Side-chain swaps in a minibinder against an HxlR-type helix-turn-helix protein

The starting design was a 65-residue helical minibinder, and it had no confidently predicted way of sitting on its target, an HTH hxlR-type domain-containing protein. All structures and changes in binding described here were computed, not measured.

Target sequence: MAAAPKNPRPCSIADTLALVGEKYSLLVLREVCLGNGRFDQLVRNTGAPRDILATRLRRLVDAGILDRRPYSERPQRFEYRPTRAGLELEPVLMTLMAWGDRHLHPDGDRPMVIEHVCGHELVPQVTCPACGDAVRHEDLTAHPRVPGWTVTGPTAA

Starting design: FDFTGNFDEIYEKIKQAADDAYENYGGDVDVIIELMEKAKEAMAKLSEDEREELKKMLREYGISV

Predicted complex (target, then binder):
């Protein structure tokens, strides 16, 4: 990645963003998770220029996040659906939406509401499976695992 | 794709390729990507006025260049 010529922190979040962090990539995943996997639907619903959308789709397929499938012959046309790995990112999208709703739509004019199968509006929560507690900043301790890195930064000479 | 020749020939070749991709745009993202790589190469050899005319035509197809 040309934007990171130095040795930044080794980070699984950064690795994920290399796959989904470009403009439109997560919006494409959003649409595909909604069942809108045809190229025209994706152009209309994401607003991406066709050339940019094509690049995003190829990268997401190459990364194993989307699957490309033919749905028509003569001419052959393709649609996209999420892989299992792609579906594992859907809860992340739900958390992003909830954050956006709270902080960017304070008057309650929310563009989308998701109903859970339990019959209630989905309010996503990240929890610790070992104890069931919600993940909160004050309860976390970070342990760097890569030699040469502390919580505050690299171990410079 | 072979986007060579004088400006008029390059323009018509790119326009035809964009028309073909537009009709089949749900079918092959690899074709769209190759079209744009080759069009960019051809535009690099044109005058600024000629480049702008081509970009204007490509924008009619929803292409960002």
């Amino acid at each position: 990645m040309a934007a990171a010529p130095k040795n930044p922190r080794p980070c699984s979040i950064a690795d994920t963003l290399a796959l989904v962090g470009e403009k439109y990539s997560l919006l494409v995943l959003r649409e595909v998770c909604l069942g809108n996997g045809r190229f025209d639907q994706l152009v209309r619903n994401t607003g991406a220029p066709r050339d940019i959308l094509a690049t995003r789709l190829r990268r997401l397929v190459d990364a194993g996040i989307l699957d490309r499938r033919p749905y028509s012959e003569r001419p052959q046309r393709f649609e996209y659906r999420p892989t299992r790995a792609g579906l594992e990112l859907e809860p992340v999208l739900m958390t992003l939406m909830a954050w956006g709703d709270r902080h960017l739509h304070p008057d309650g004019d929310r563009p989308m509401v998701i109903e859970h199968v339990c019959g209630h509006e989905l309010v996503p929560q990240v929890t610790c499976p070992a104890c069931g507690d919600a993940v909160r900043h004050e309860d976390l301790t970070a342990h760097p695992r890569v030699p040469g890195w502390t919580v505050t930064g690299p171990t410079a000479a | 794709f072979d986007f060579t020749g004088n400006f008029d020939e390059i323009y018509e070749k790119i326009k035809q390729a964009a028309d073909d991709a537009y009709e089949n745009y749900g079918g092959d993202v690899d074709v769209i990507i190759e079209l744009m790589e080759k069009a960019k190469e051809a535009m690099a050899k044109l005058s600024e006025d000629e480049r702008e005319e081509l970009k204007k035509m490509l924008r009619e197809y929803g292409i960002s260049v």

The first candidate carried Y22L/N24K and was predicted to be a tighter partner than the starting design. The binder now took a defined position, with Leu22 on its first helix resting against target Arg50, and Lys24 joined to target Arg77 by a backbone hydrogen bond. With no reliable earlier contacts to compare, neither swap could be credited alone. Both were carried forward.

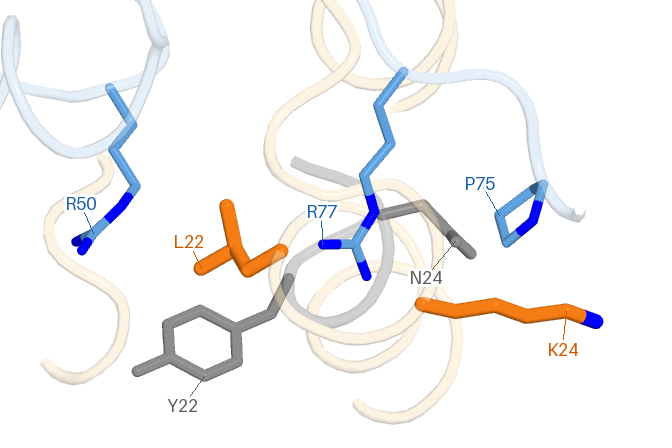
Y22L/N24K near target Arg50, Pro75 and Arg77, with old side chains in gray, new ones in orange and target residues in blue. Only one of the repeated predictions is pictured each time, with dashes for its possible hydrogen bonds; some don't hold up in repeat predictions, and the text doesn't count them.

In the presence of I33Q/G62T, modelled binding appeared greatly diminished, and the binder could no longer be placed reliably. Its Ile33 had lain against target Ala54, Thr55 and Arg58, while its Gly62 had made a main-chain hydrogen bond with target Arg50. Glutamine may have been too polar for that patch, or threonine may have resisted a loop shape that glycine allowed.

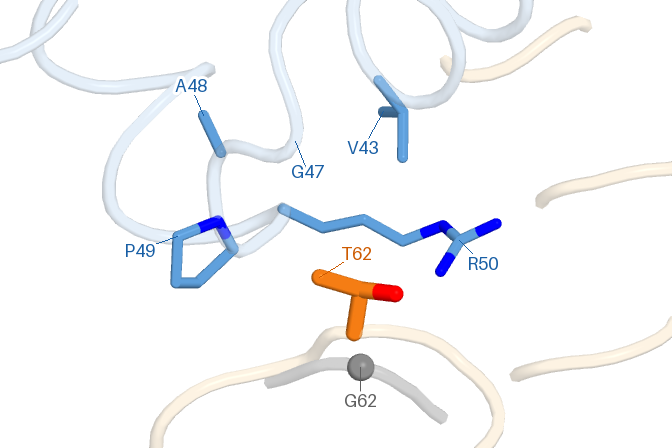
G62T with target Gly47, Ala48, Pro49 and Arg50.

With V29P/K45S, the candidate ranked far below the best design so far in predicted binding and had no settled position. Binder Val29 had touched target Phe39, Ala54 and Leu57, whereas Lys45 had no steady partner. Proline lacks an amide hydrogen and constrains the backbone, so it may have distorted the start of the second helix.

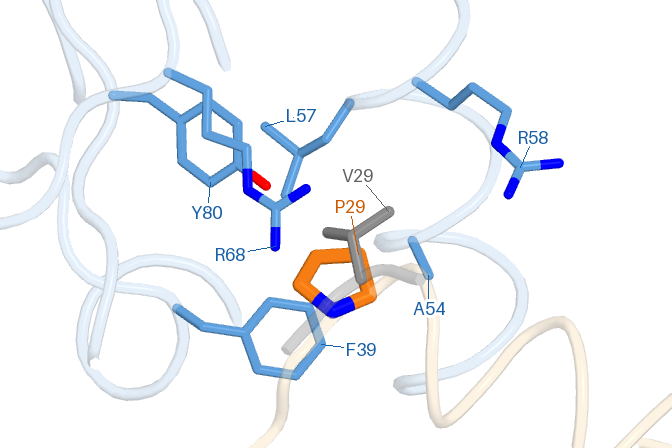
V29P with target Phe39, Ala54 and Leu57.

In the computational screen, I32R/M36R was predicted to weaken binding sharply, leaving no dependable complex. Binder Ile32 had nestled against target Phe39 and Ala54, and binder Met36 against target Asp51. An arginine at 36 could in principle pair with that aspartate, so forcing a charge into the nonpolar site at 32 seemed the likelier problem.

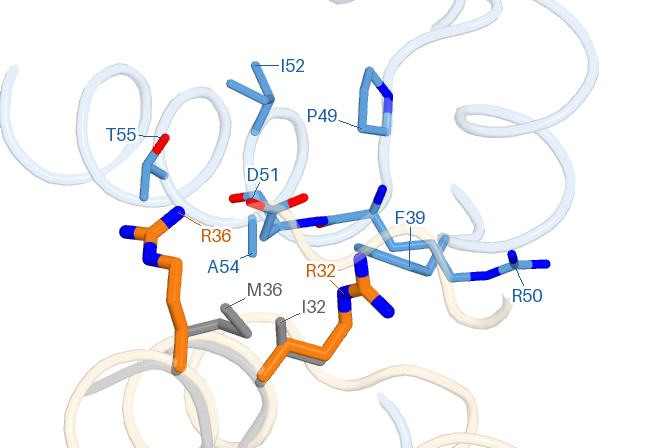
I32R/M36R laid onto the earlier design's pose, near target Phe39, Asp51 and Ala54.

When M36K/E60Q was built in, the target was expected to find the binder a tighter partner. Where Met36 had simply leaned on target Asp51, Lys36 formed a salt bridge with it. Binder Gly62 gained a main-chain hydrogen bond to the same aspartate, while Ser64 lost a hydrogen bond to it and its packing against target Pro49. Binder position 60 made no steady contact before or after, which made the new charge pair the more plausible cause, though it was not isolated. Both swaps were kept.

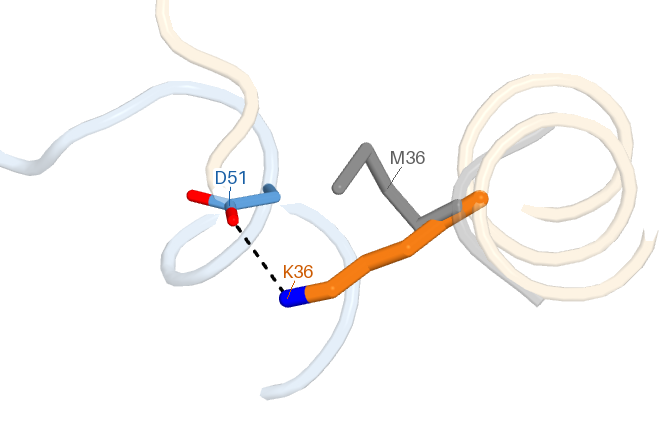
M36K with target Asp51.

With K36Q/S64N present, computed binding appeared much weaker than for the best design so far, and the binder's placement became uncertain. Neutral glutamine could not reproduce the salt bridge from Lys36 to target Asp51. Binder Ser64 had also held that aspartate, through a backbone hydrogen bond, so either swap could have contributed.

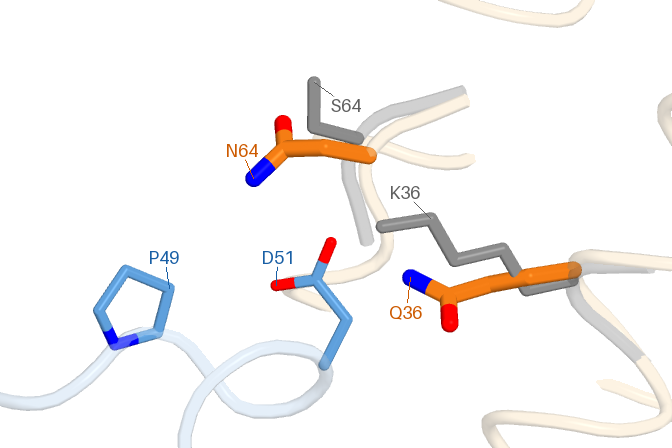
K36Q/S64N laid onto the earlier design's pose, near target Pro49 and Asp51.

The G27P/S64N candidate ranked far below the best design so far as a predicted binder, with no trustworthy position on the target. Binder Gly27 had only grazed target Phe39, but it lay in the turn between the first two helices, where proline may have imposed the wrong geometry. S64N was shared with the previous candidate and remained a suspect as well.

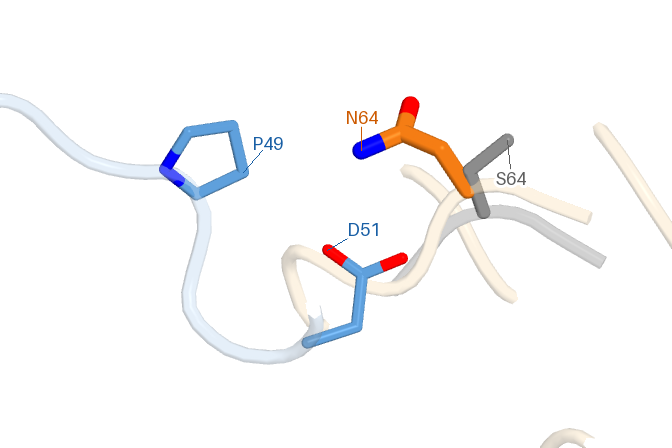
S64N with target Pro49 and Asp51.

The single swap I32L was predicted to weaken binding greatly. Ile32 had fitted against target Phe39 and Ala54, and with leucine no clear complex emerged. The two side chains match in size and are both nonpolar, but they branch at different carbons, which suggested that this site was sensitive to shape.

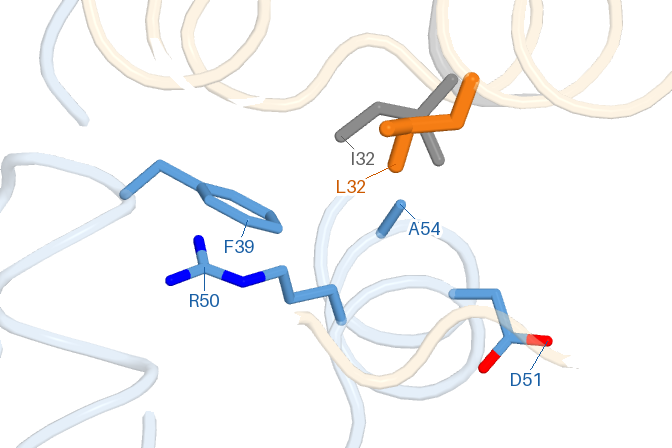
I32L with target Phe39, Arg50, Asp51 and Ala54.

Introducing I32M made the binder a far looser partner in the prediction, again without a defined placement. Methionine is nonpolar too, but it is unbranched and flexible. It probably could not present the compact surface that isoleucine had offered to target Phe39 and Ala54.

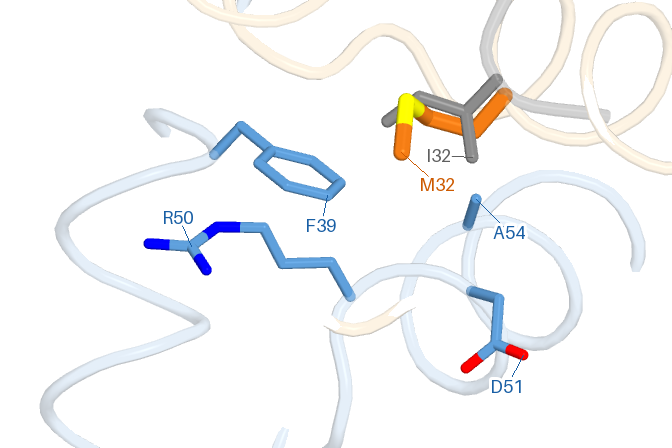
I32M laid onto the earlier design's pose, near target Phe39 and Ala54.

In the presence of V29P/E34K, predicted binding fell steeply and the binder had no convincing seat. Its Glu34 had made no lasting target contact, unlike Val29 with target Phe39, Ala54 and Leu57. Proline at 29 had now fared badly beside two different swaps, which pointed to it as the likely cause.

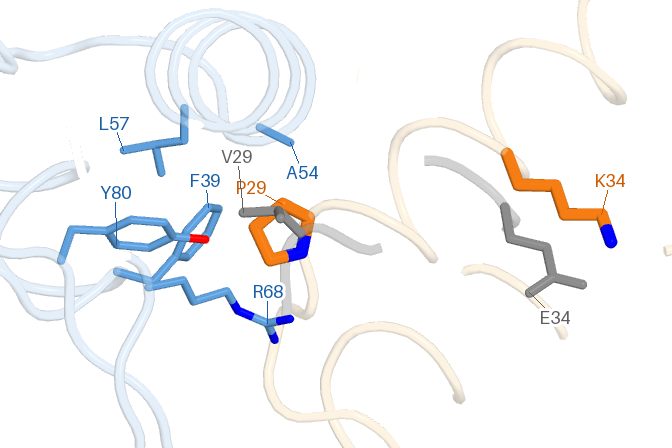
V29P/E34K with target Phe39, Ala54 and Leu57.

With I63R, the candidate was computed to rank far below the best design so far. Ile63, in the binder's tail, had rested on target Asp51. Arginine might have been expected to pair with that acid, but no reliable complex was found. Perhaps the tail needed a nonpolar side chain to hold its shape.

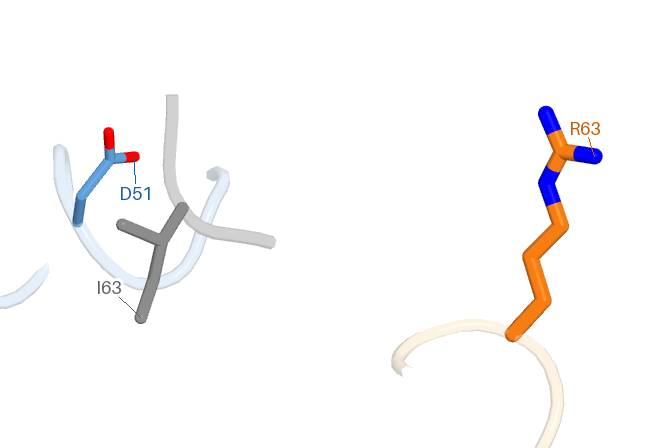
I63R laid onto the earlier design's pose, near target Asp51.

In the screen, Y25I/D28A was predicted to weaken binding severely, and the binder's position was unresolved. Its Tyr25 had lain against target Pro75, and its Asp28 had formed a salt bridge with target Arg68. The swaps removed both an aromatic face, which generally suits a proline ring, and a complementary charge. Their separate costs were unknown.

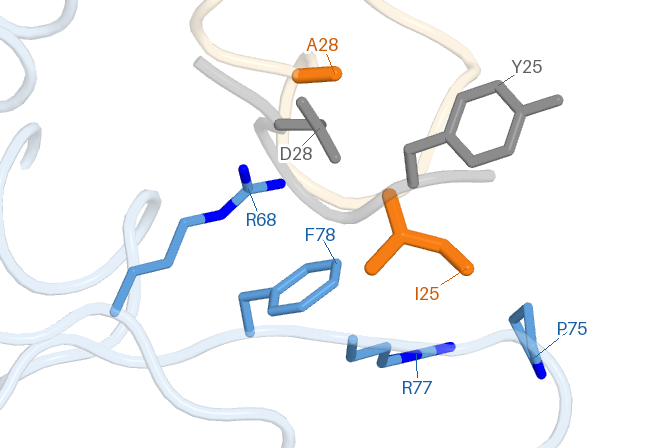
Y25I/D28A with target Arg68, Pro75, Arg77 and Phe78.

Once I32A/I33V was engineered in, the target was expected to find the binder a much looser partner, and no firm arrangement emerged. Between them, the two isoleucines had covered target Phe39, Ala54 and Arg58. Shortening both kept the surface nonpolar but probably left gaps in the packing.

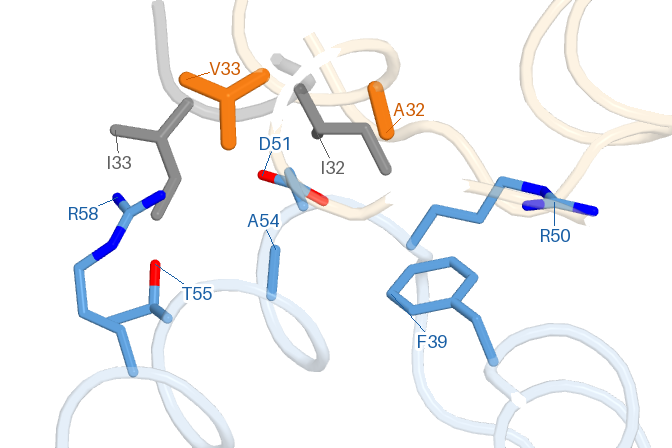
I32A/I33V with target Phe39, Ala54, Thr55 and Arg58.

In the presence of V29Y, modelled binding appeared greatly enhanced. Valine had touched target Phe39, Ala54 and Leu57. Tyrosine gave up Phe39, kept the other two and reached target Arg58, Val61, Arg68 and Tyr80, so its ring seemed to fill space between the target's helix and strands that valine could not span. Elsewhere, binder Lys24, Asp28 and Ile33 gained packing against target Pro75, Phe78 and Thr55, respectively, while binder Asp30 lost a salt bridge to target Arg58. The swap was carried forward.

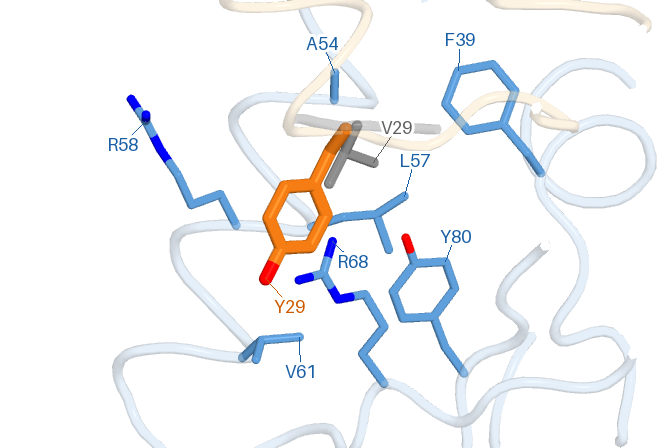
V29Y with target Ala54, Leu57, Arg58, Val61, Arg68 and Tyr80.

With Y25E/I33E, predicted binding ranked far below that of the best design so far. Glu25 lost the tyrosine's contact with target Pro75 and only brushed Gln76 and Arg77. Glu33 formed a salt bridge with target Arg58 but let go of Ala54 and Thr55. Binder Asp30 also paired with Arg58 and Asp28 gained a hydrogen bond to target Tyr80, while Ile63 came away from target Asp51. The added polar contacts apparently did not repay the lost packing.

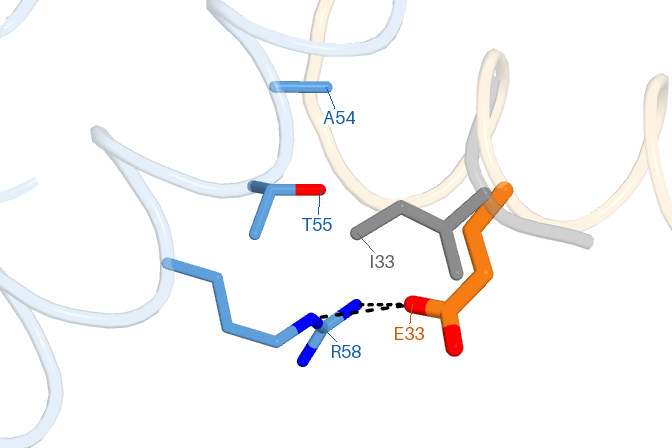
I33E with target Ala54, Thr55 and Arg58.

G27I was predicted to weaken binding greatly, with no credible placement for the binder. The faint contact between Gly27 and target Phe39 did not explain so large a loss. As with proline earlier, the turn may have needed backbone angles or close clearance that glycine affords.

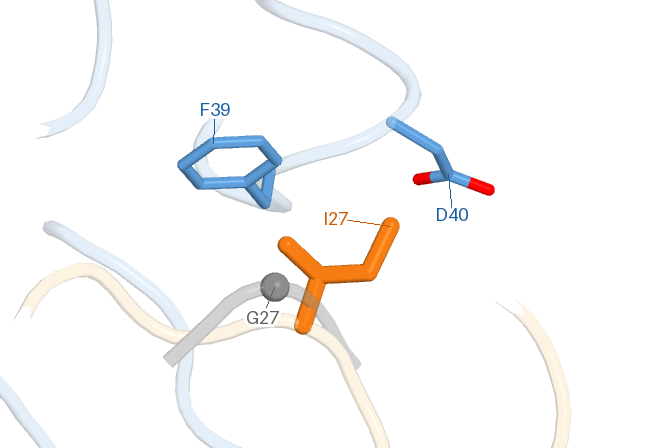
G27I with target Phe39 and Asp40.

Building in Y61W/S64R gave a far looser predicted partner. The backbone hydrogen bonds from binder position 61 to target Arg50 and from position 64 to target Asp51 both survived, and Arg64 added packing against target Pro49. The contacts did not account for this result.

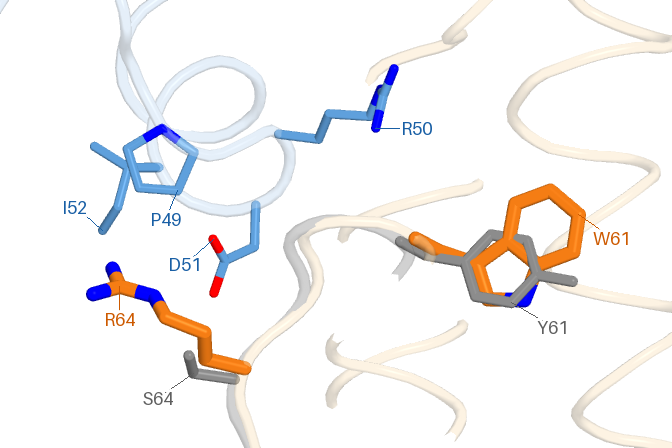
Y61W/S64R with target Pro49, Arg50, Asp51 and Ile52.

The best design overall carried Y22L/N24K/V29Y/M36K/E60Q. It ranked far above the starting design in predicted binding, and its interface was modelled with confidence.

Final design: FDFTGNFDEIYEKIKQAADDALEKYGGDYDVIIELKEKAKEAMAKLSEDEREELKKMLRQYGISV

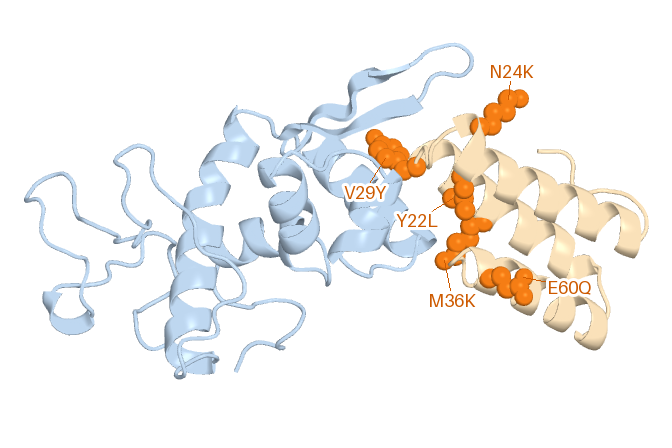
The whole final complex, with the target in pale blue, the binder in pale orange and the side chains that differ from the start as orange spheres.

Taken together, the predictions favored a closely fitted, largely nonpolar patch on the binder's second helix, centered on target Ala54. Position 29 did best with a large aromatic side chain, tyrosine, reaching toward target Val61 and Tyr80. Position 32 favored isoleucine against target Phe39, even over leucine or methionine, and every candidate that replaced Ile33 fared worse.

Around that patch, the favored design matched the target's charges, with binder Lys36 facing target Asp51 and binder Asp28 and Asp30 facing target Arg68. On the first helix, Leu22 rested on target Arg50, Lys24 and Tyr25 covered target Pro75, and Glu23 and Lys24 made backbone hydrogen bonds with target Arg77. Binder residues 61 to 64 held target Arg50 and Asp51 mainly through backbone hydrogen bonds, with nonpolar Ile63 adding packing. The predictions argued against replacing Gly27, putting proline at 29, shrinking the isoleucine pair or altering that tail, and against trading snug packing for a charge merely because an opposite charge lay nearby.